# A nanobody against the sulfur carrier subunit of molybdopterin synthase

The target was the sulfur carrier subunit of molybdopterin synthase from Marinococcus, a small protein that delivers sulfur during molybdenum cofactor synthesis.

Target sequence: MINVLCFAHMKDIFGGERLAINSGGIATVKDVLEHLKSAYDADVSGIMTAVNEEFAEESTPVSQGDTVALIPPVSGG

Starting nanobody sequence: QLQLVESGGGLVQAGGSMRLSCAASRNIDDYIVGWHRQAPGKQRELVAKILIGFKYLADSVKGRFTISRDNTKNTVYLQMNSLKVEDTAVYYCAASDIDTGAEYWGQGTQVTVSS

Structure prediction before any mutation:
């Protein structure tokens, strides 16, 4: 299982602060986003992500037991 | 509404270390806080950012810089080690509200690395 942690209005889109998805067929952040897009019929373009306490890119590897944070696309910081 | 005050800049010899502080006027749990730098004649670039405990460091500073925060002081730190002349720049603290997208910037602090 891969844990998903939602920030700000991501909670409204994905139905809560936390959810879990099956890790089968998932190797990267991109795979996580595609799964969420399909499962929730949601626009995931531009979402910032983090894995293992680091901000991540779509190519960042994801493994069973990892937490993927979803963060609204903001320009500062 | 959010005020950011940078401190800790100055002159340092190449190979040295320096810690920058960004003190926020209120709790920063809902903000991405980052350090940007601008060298003379160059475009401003993101150096590091932090949200809660999630961190980013630019490739040019990985292994040399670290970013951290002290939640009790509403302060974000940039620890800069193994400084190089090319790290010379004005360093700006910036914060973005993850709920609204509002941006706030500090006034900047000069870091000068001499050979």
């Amino acid at each position: 299982m891969i844990n998903v942690l939602c920030f700000a209005h991501m909670k409204d889109i994905f139905g809560g602060e936390r959810l879990a998805i099956n890790s089968g067929g998932i190797a990267t952040v991109k795979d996580v986003l595609e799964h969420l897009k399909s499962a929730y019929d949601a626009d995931v373009s531009g979402i910032m992500t983090a894995v293992n306490e680091e901000f991540a890119e779509e190519s960042t590897p994801v493994s069973q037991g990892d937490t993927v944070a979803l963060i609204p696309p903001v320009s500062g910081g | 509404q959010l005020q950011l005050v940078e401190s800790g800049g100055g002159l340092v010899q190449a190979g040295g270390s320096m810690r920058l502080s960004c003190a926020a006027s209120r709790n920063i749990d809902d903000y991405i806080v980052g350090w940007h730098r601008q060298a003379p004649g160059k475009q401003r670039e993101l150096v590091a950012k932090i949200l809660i405990g999630f961190k980013y460091l630019a490739d040019s500073v990985k292994g040399r810089f670290t970013i951290s925060r002290d939640n009790t002081k509403n302060t974000v730190y940039l620890q800069m080690n193994s400084l190089k002349v090319e790290d010379t720049a004005v360093y700006y603290c910036a914060a973005s509200d993850i709920d609204t997208g509002a941006e706030y910037w500090g006034q900047g602090t000069q870091v000068t690395v001499s050979s």

The site on the target included a largely hydrophobic strand surface (L5, F7, M48, A50, A69 and I71), bordered by A8 and a loop from N52 to F55. It continued through P72 into the C-terminal tail, V74 to G77. Numbering is sequential along each chain and follows no antibody scheme.

In the starting design, the binder's CDR2 lay against the strands and loop, CDR3 met the tail and target F7, and CDR1 reached between these regions. All structures and binding effects described here are computed predictions, however plausible, and none was measured. Each trial began from the best design so far, called the current lead.

## The hydrophobic surface and its rim

Trial 1 changed the binder from K to V at position 49 and from I to W at position 98. The lysine had rested against target F55, and the isoleucine against target F7. The variant was a far poorer predicted binder. It could not be placed reliably on the target, so its contacts were unknown. Valine may have been too short, or tryptophan too bulky.

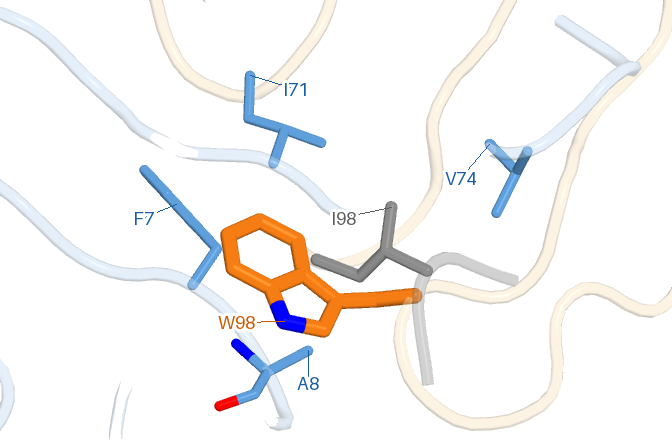
I to W at position 98, laid onto the earlier design's pose, with the old side chain gray, the new one orange and target F7, A8, I71 and V74 blue. Only one of the repeated predictions is pictured each time, with dashes for its possible hydrogen bonds; the description keeps to bonds found in a majority of the models.

Trial 2 combined I to V at position 32 with F to A at position 54. Binder I32 had touched target M48, F55 and V74, while binder F54 had spanned target F7, A50, E53, F55 and A69. These replacements were predicted to impair binding severely. No dependable complex emerged, perhaps because both removed hydrophobic surface.

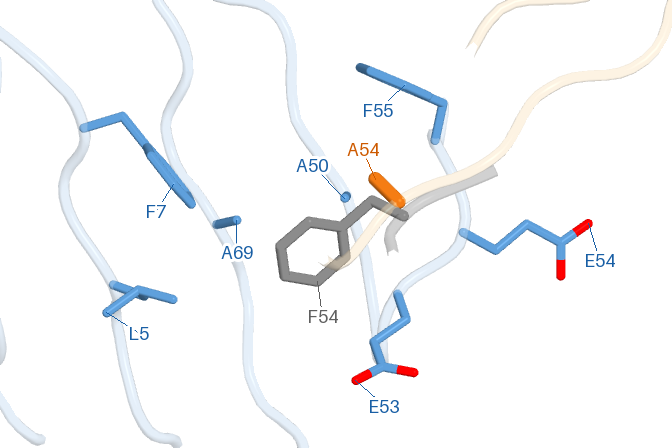
F to A at position 54, near target F7, A50, E53, F55 and A69.

In trial 3, the replacements were L to R at position 51 and Y to W at position 56. The leucine had sat among target F7, F55 and I71, and the tyrosine beside target F55. Predicted binding fell sharply, and the binder's placement became uncertain. A charge in that hydrophobic cluster was a likely cause, although the tryptophan could have contributed.

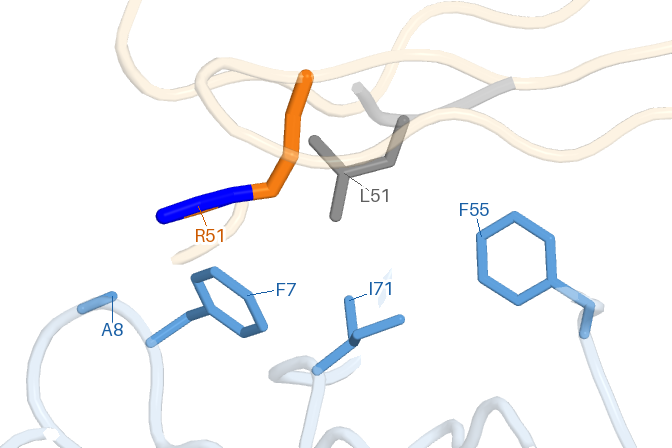
L to R at position 51, with target F7, A8, F55 and I71.

Trial 4 made a single replacement, L to F at position 51, in that same cluster of target F7, F55 and I71. This was a better predicted binder and became the current lead. Phenylalanine kept the same partners, while binder I52 gained contact with target F7 and binder I98 shifted from target F7 to A8. The larger ring probably filled the space beside the target's aromatic side chains more completely.

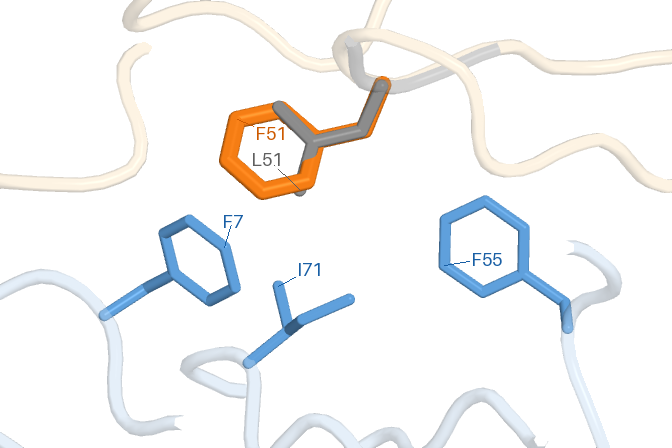
L to F at position 51, among target F7, F55 and I71.

Trial 5 changed I to Q at position 32, which in the current lead touched target M48 and V74. This alone was predicted to impair binding greatly. Glutamine kept target V74 and hydrogen-bonded to the backbone of G77, but left M48. Binder K49, A94 and W105 also gained contacts with the tail. Apparently these additions could not compensate for losing a hydrophobic partner for target M48.

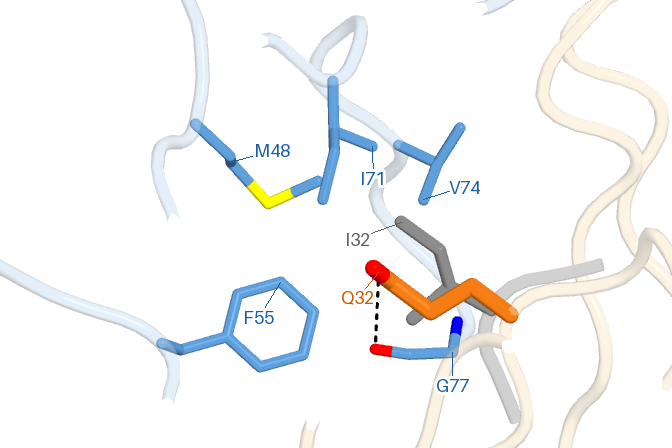
I to Q at position 32, near target M48, V74 and G77.

Trial 6 paired F to L at position 54 with I to L at position 98. The phenylalanine had covered target F7, A50, N52, E53, F55 and A69, and the isoleucine had met target A8 and P72. The result was a much poorer predicted binder with no reliable bound arrangement. Both positions stayed hydrophobic, which suggested that shape mattered at one or both.

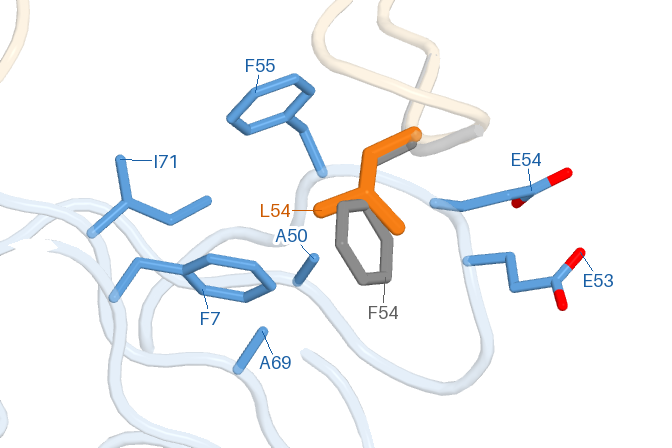
F to L at position 54, beside target F7, A50, F55 and A69.

Trial 7 introduced V to Y at position 33, which had no consistent target contact, and F to D at position 51, which faced target F7, F55 and I71. Together they were predicted to impair binding severely, and no trustworthy complex was obtained. Burying a carboxylate among nonpolar groups was probably costly, though tyrosine might also have disturbed the binder itself.

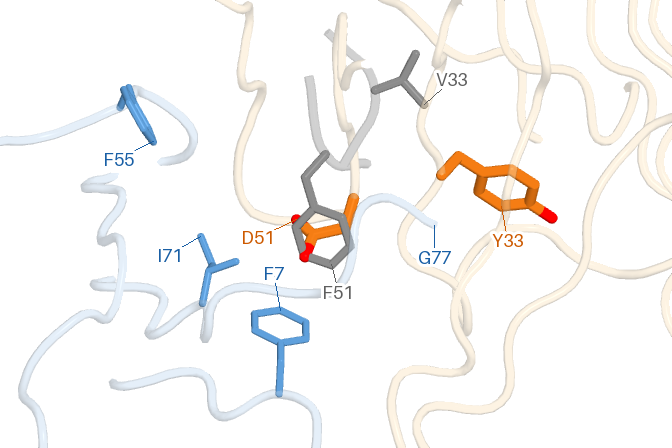
F to D at position 51 and V to Y at position 33, with target F7, F55, I71 and G77.

## The C-terminal tail and the loop backbone

Trial 8 changed K to I at position 55 and S to K at position 96. Binder K55 had formed backbone-to-backbone hydrogen bonds with target E53 and F55. Binder S96 had touched target V74 and G76 and hydrogen-bonded to the backbone of G76 and G77. The variant was a poorer predicted binder. The bonds at position 55 survived, but the new lysine engaged only target V74. Binder E103 lost its hydrogen bond to target S75, and binder I52 left target F7. The long side chain may have displaced the tail.

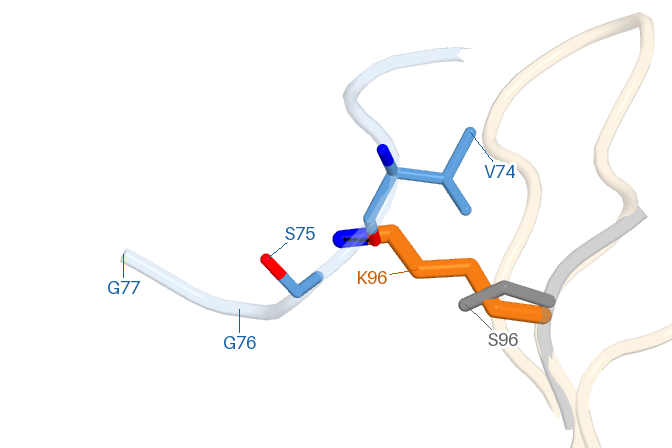
S to K at position 96, beside target V74, S75, G76 and G77.

Trial 9 altered the same loop and tail contacts, with K to H at position 55 and S to Q at position 96. This pair was predicted to impair binding. Histidine retained the backbone bonds, added another hydrogen bond to target E53 and touched E54. Glutamine met target V74 and the backbone of S75 but lost the terminal glycines, a loss that plausibly outweighed the gains.

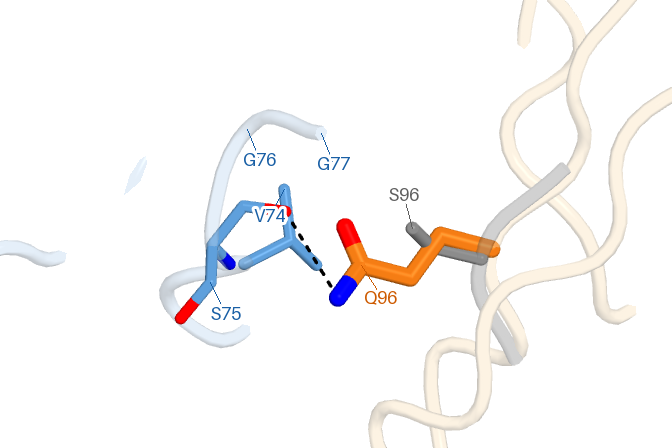
S to Q at position 96, with the target tail from V74 to G77.

In trial 10, I to Q at position 32 accompanied S to H at position 96. The isoleucine had touched target M48 and V74, and the serine had held the tail. The design was a far poorer predicted binder and lacked a dependable placement. The glutamine alone had caused a large decline in trial 5, so histidine's effect could not be judged.

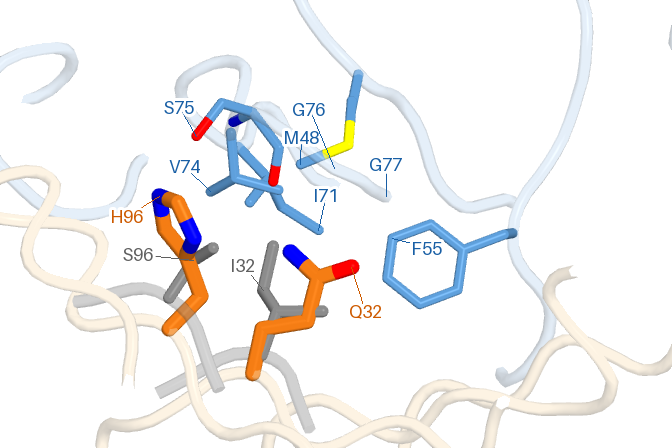
I to Q at position 32 and S to H at position 96, near target M48 and V74 to G77.

Trial 11 revisited these partners of target M48 and the tail, with I to L at position 32 and S to E at position 96. Predicted binding was greatly impaired. Leucine touched target M48 and F55 but left V74. Glutamate touched target V74 and hydrogen-bonded to S75 instead of the glycines, while binder E103 lost its own bond to that serine. An added negative charge near the target's terminal carboxylate may have been unfavorable, but neither replacement was tested alone.

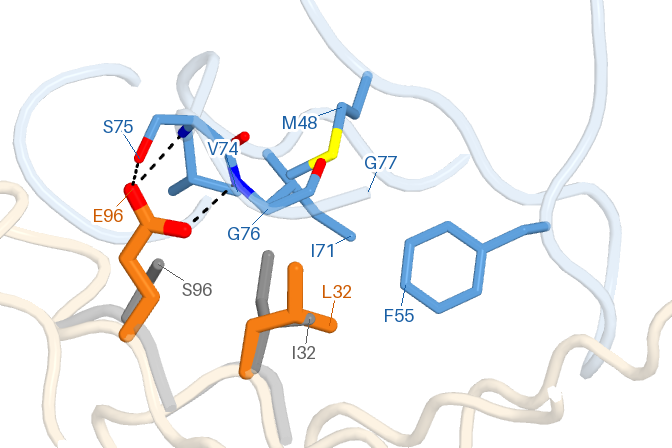
S to E at position 96 and I to L at position 32, with target M48, F55 and V74 to G77.

## The strand surface and neighboring loops

Trial 12 combined F to M at position 54, where the ring lay across the target's strands and loop, with L to Y at position 57, which had no lasting contact. Predicted binding was essentially unchanged, and the current lead was retained. Methionine kept target F7, A50, E53, F55 and A69 and exchanged N52 for I71, while tyrosine found no steady partner. A long, flexible hydrophobic chain could apparently stand in for the ring.

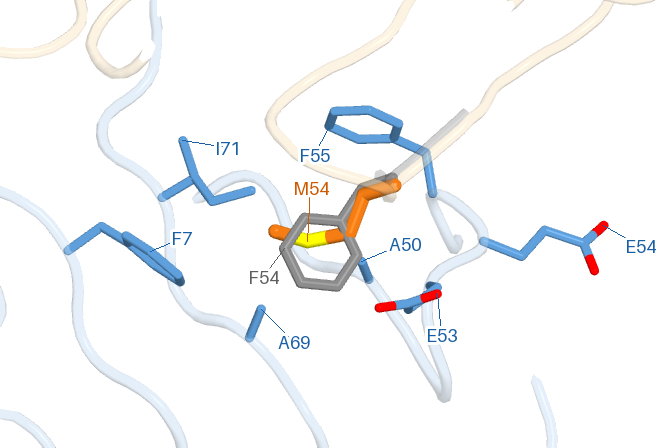
F to M at position 54, among target F7, A50, F55, A69 and I71.

Trial 13 changed I to V at position 98, next to target A8 and P72, and G to S at position 101, which only grazed target V74. The variant was about as good a predicted binder as the current lead and was not carried forward. Both positions kept their contacts, suggesting that this edge tolerated small changes.

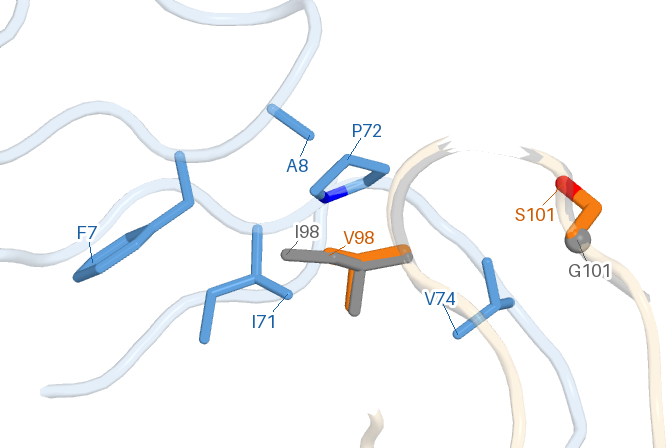
I to V at position 98 and G to S at position 101, near target A8, P72 and V74.

Trial 14 made the replacements F to L at position 51 and F to A at position 54, where both rings had touched target F7 and F55. A much poorer predicted binder resulted. Leucine kept target F7 and I71 but lost F55, and alanine reached only target E53 and F55. Binder D99 gained contact with target A8. Reversing trial 4 probably explained part of the decline, and uncovering target A50 and A69 may have added to it.

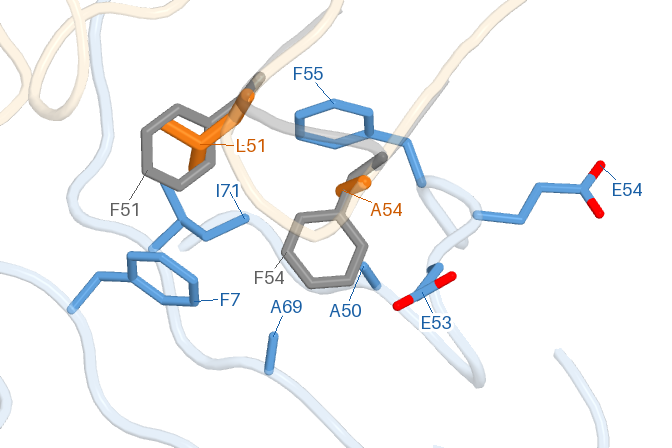
F to A at position 54 and F to L at position 51, with target F7, A50, F55, A69 and I71.

Trial 15 replaced the same rings over target F7 and F55, using F to N at position 51 and F to L at position 54. The combination was predicted to impair binding severely and gave no reliable complex. A polar amide probably suited the hydrophobic cluster poorly, although leucine's share remained unknown.

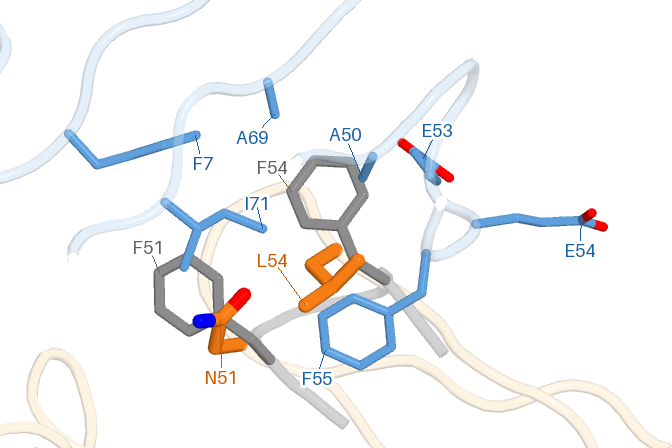
F to L at position 54 and F to N at position 51, beside target F7, A50, F55 and I71.

## The tail and the acidic loop

Trial 16 changed G to R at position 53, which had only brushed target E53, and S to T at position 96, which had engaged target V74, G76 and G77. The pair was predicted to improve binding, and both replacements entered the current lead. Arginine lay against target E53. Threonine touched target V74 and S75 and hydrogen-bonded to the backbone of S75 and G77, while binder I32 shifted from target V74 to G77. Either a positive charge beside the acidic loop or a more rigid hydroxyl-bearing residue at the tail could have helped.

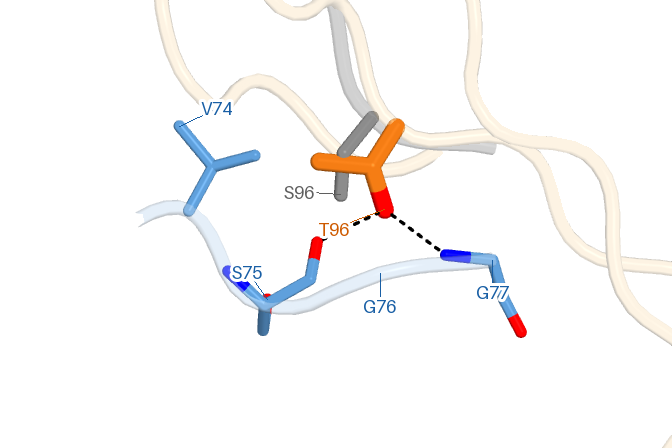
S to T at position 96, next to target V74, S75, G76 and G77.

Trial 17 paired I to D at position 52, which touched target F7, with E to D at position 103, which hydrogen-bonded to target S75. This variant was a better predicted binder and became the current lead. Each aspartate kept its predecessor's partner, and binder A94 gained contact with target G77. The shorter acid at position 103 may have seated the tail more closely, but the contacts did not clearly explain the gain or assign it to either replacement.

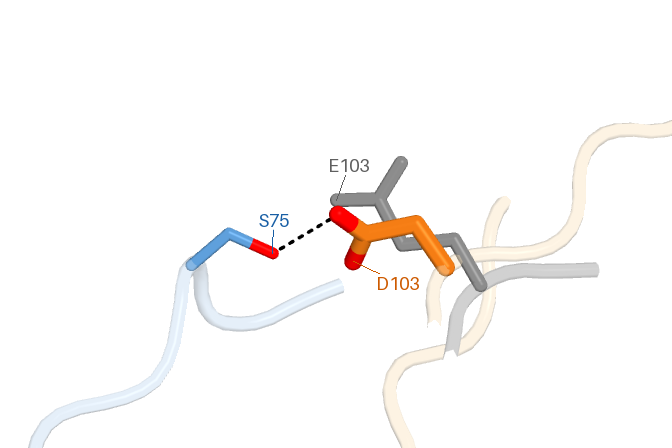
E to D at position 103, beside target S75.

Trial 18 combined F to A at position 54 with T to L at position 96. The ring had spanned the target's strands and loop. The threonine by now touched target V74 and G76 and hydrogen-bonded to S75 and the backbone of G77. Predicted binding dropped steeply. Alanine retained only target E53 and F55, and leucine only target V74. Binder I32 lost the terminal glycines, and binder H36 lost a hydrogen bond to target G77, suggesting that both regions had loosened.

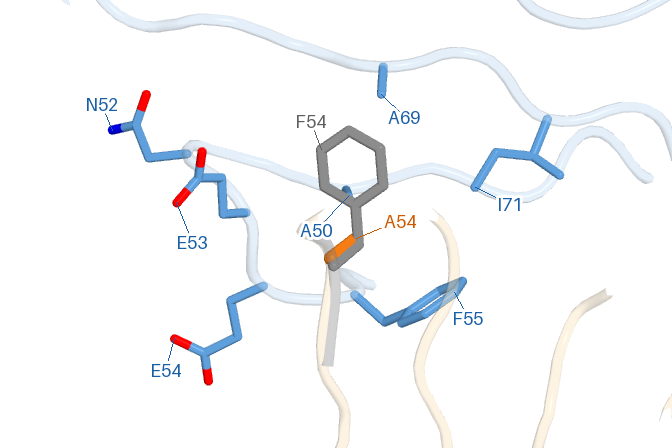
F to A at position 54, with target A50, N52, E53, F55 and A69.

Trial 19 altered the same strand and tail contacts through F to I at position 54 and T to N at position 96. The design was a far poorer predicted binder. Isoleucine gained target E54 but missed N52 and A69, and asparagine touched only target V74. Binder I32 and H36 lost the same tail interactions as in trial 18. A new salt bridge between binder R53 and target E53 was apparently too little compensation.

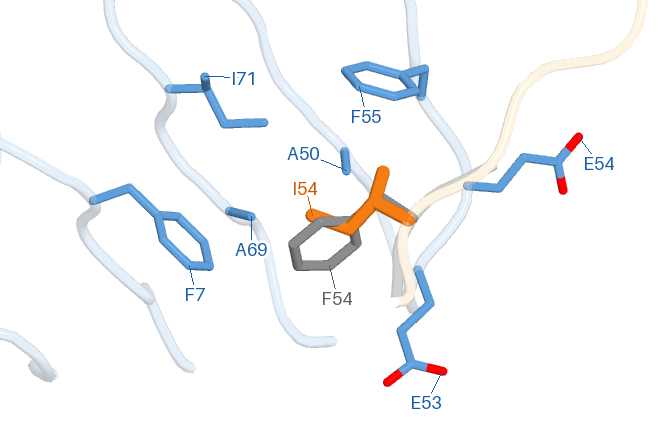
F to I at position 54, near target F7, A50, E54, F55 and A69.

## The whole interface

The best design came from trial 17 and was a far better predicted binder than the start, with a confidently modelled interface. It carried L to F at position 51, I to D at position 52, G to R at position 53, S to T at position 96 and E to D at position 103.

Final sequence: QLQLVESGGGLVQAGGSMRLSCAASRNIDDYIVGWHRQAPGKQRELVAKIFDRFKYLADSVKGRFTISRDNTKNTVYLQMNSLKVEDTAVYYCAATDIDTGADYWGQGTQVTVSS

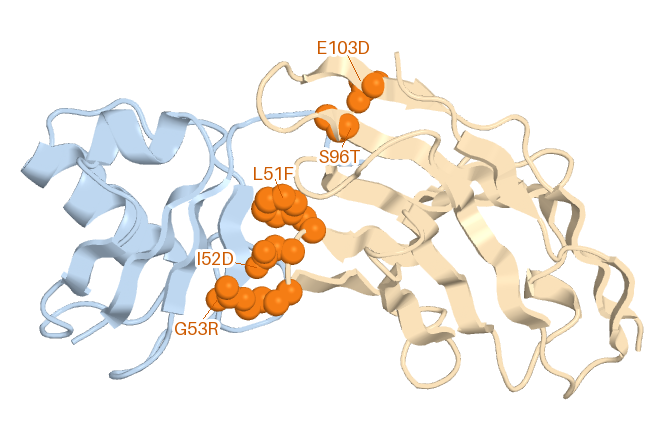
The final complex, with the target pale blue, the binder pale orange and the side chains that differ from the start as orange spheres.

On the strand surface, the predictions favored large hydrophobic side chains. Phenylalanine at binder position 51, against target F7, F55 and I71, was the only improvement tested alone. Position 54 suited phenylalanine or methionine, both of which reached target A69, and position 32 suited isoleucine beside target M48. Along the loop, binder position 55 supplied backbone hydrogen bonds that survived side-chain changes.

At the tail, the predictions favored a small hydroxyl-bearing residue at binder position 96 and an acid at position 103 facing target S75, with binder H36 supporting target G77. Binder R53 with T96, and D52 with D103, were supported only as pairs.

The predictions argued against polar or charged residues at position 51 and glutamine at position 32. They also disfavored designs with alanine or branched aliphatic residues at position 54, or anything larger than threonine at position 96, although most of this evidence came from paired replacements. Extra polar contacts did not rescue predicted binding when the hydrophobic surface was uncovered or the terminal glycines were released.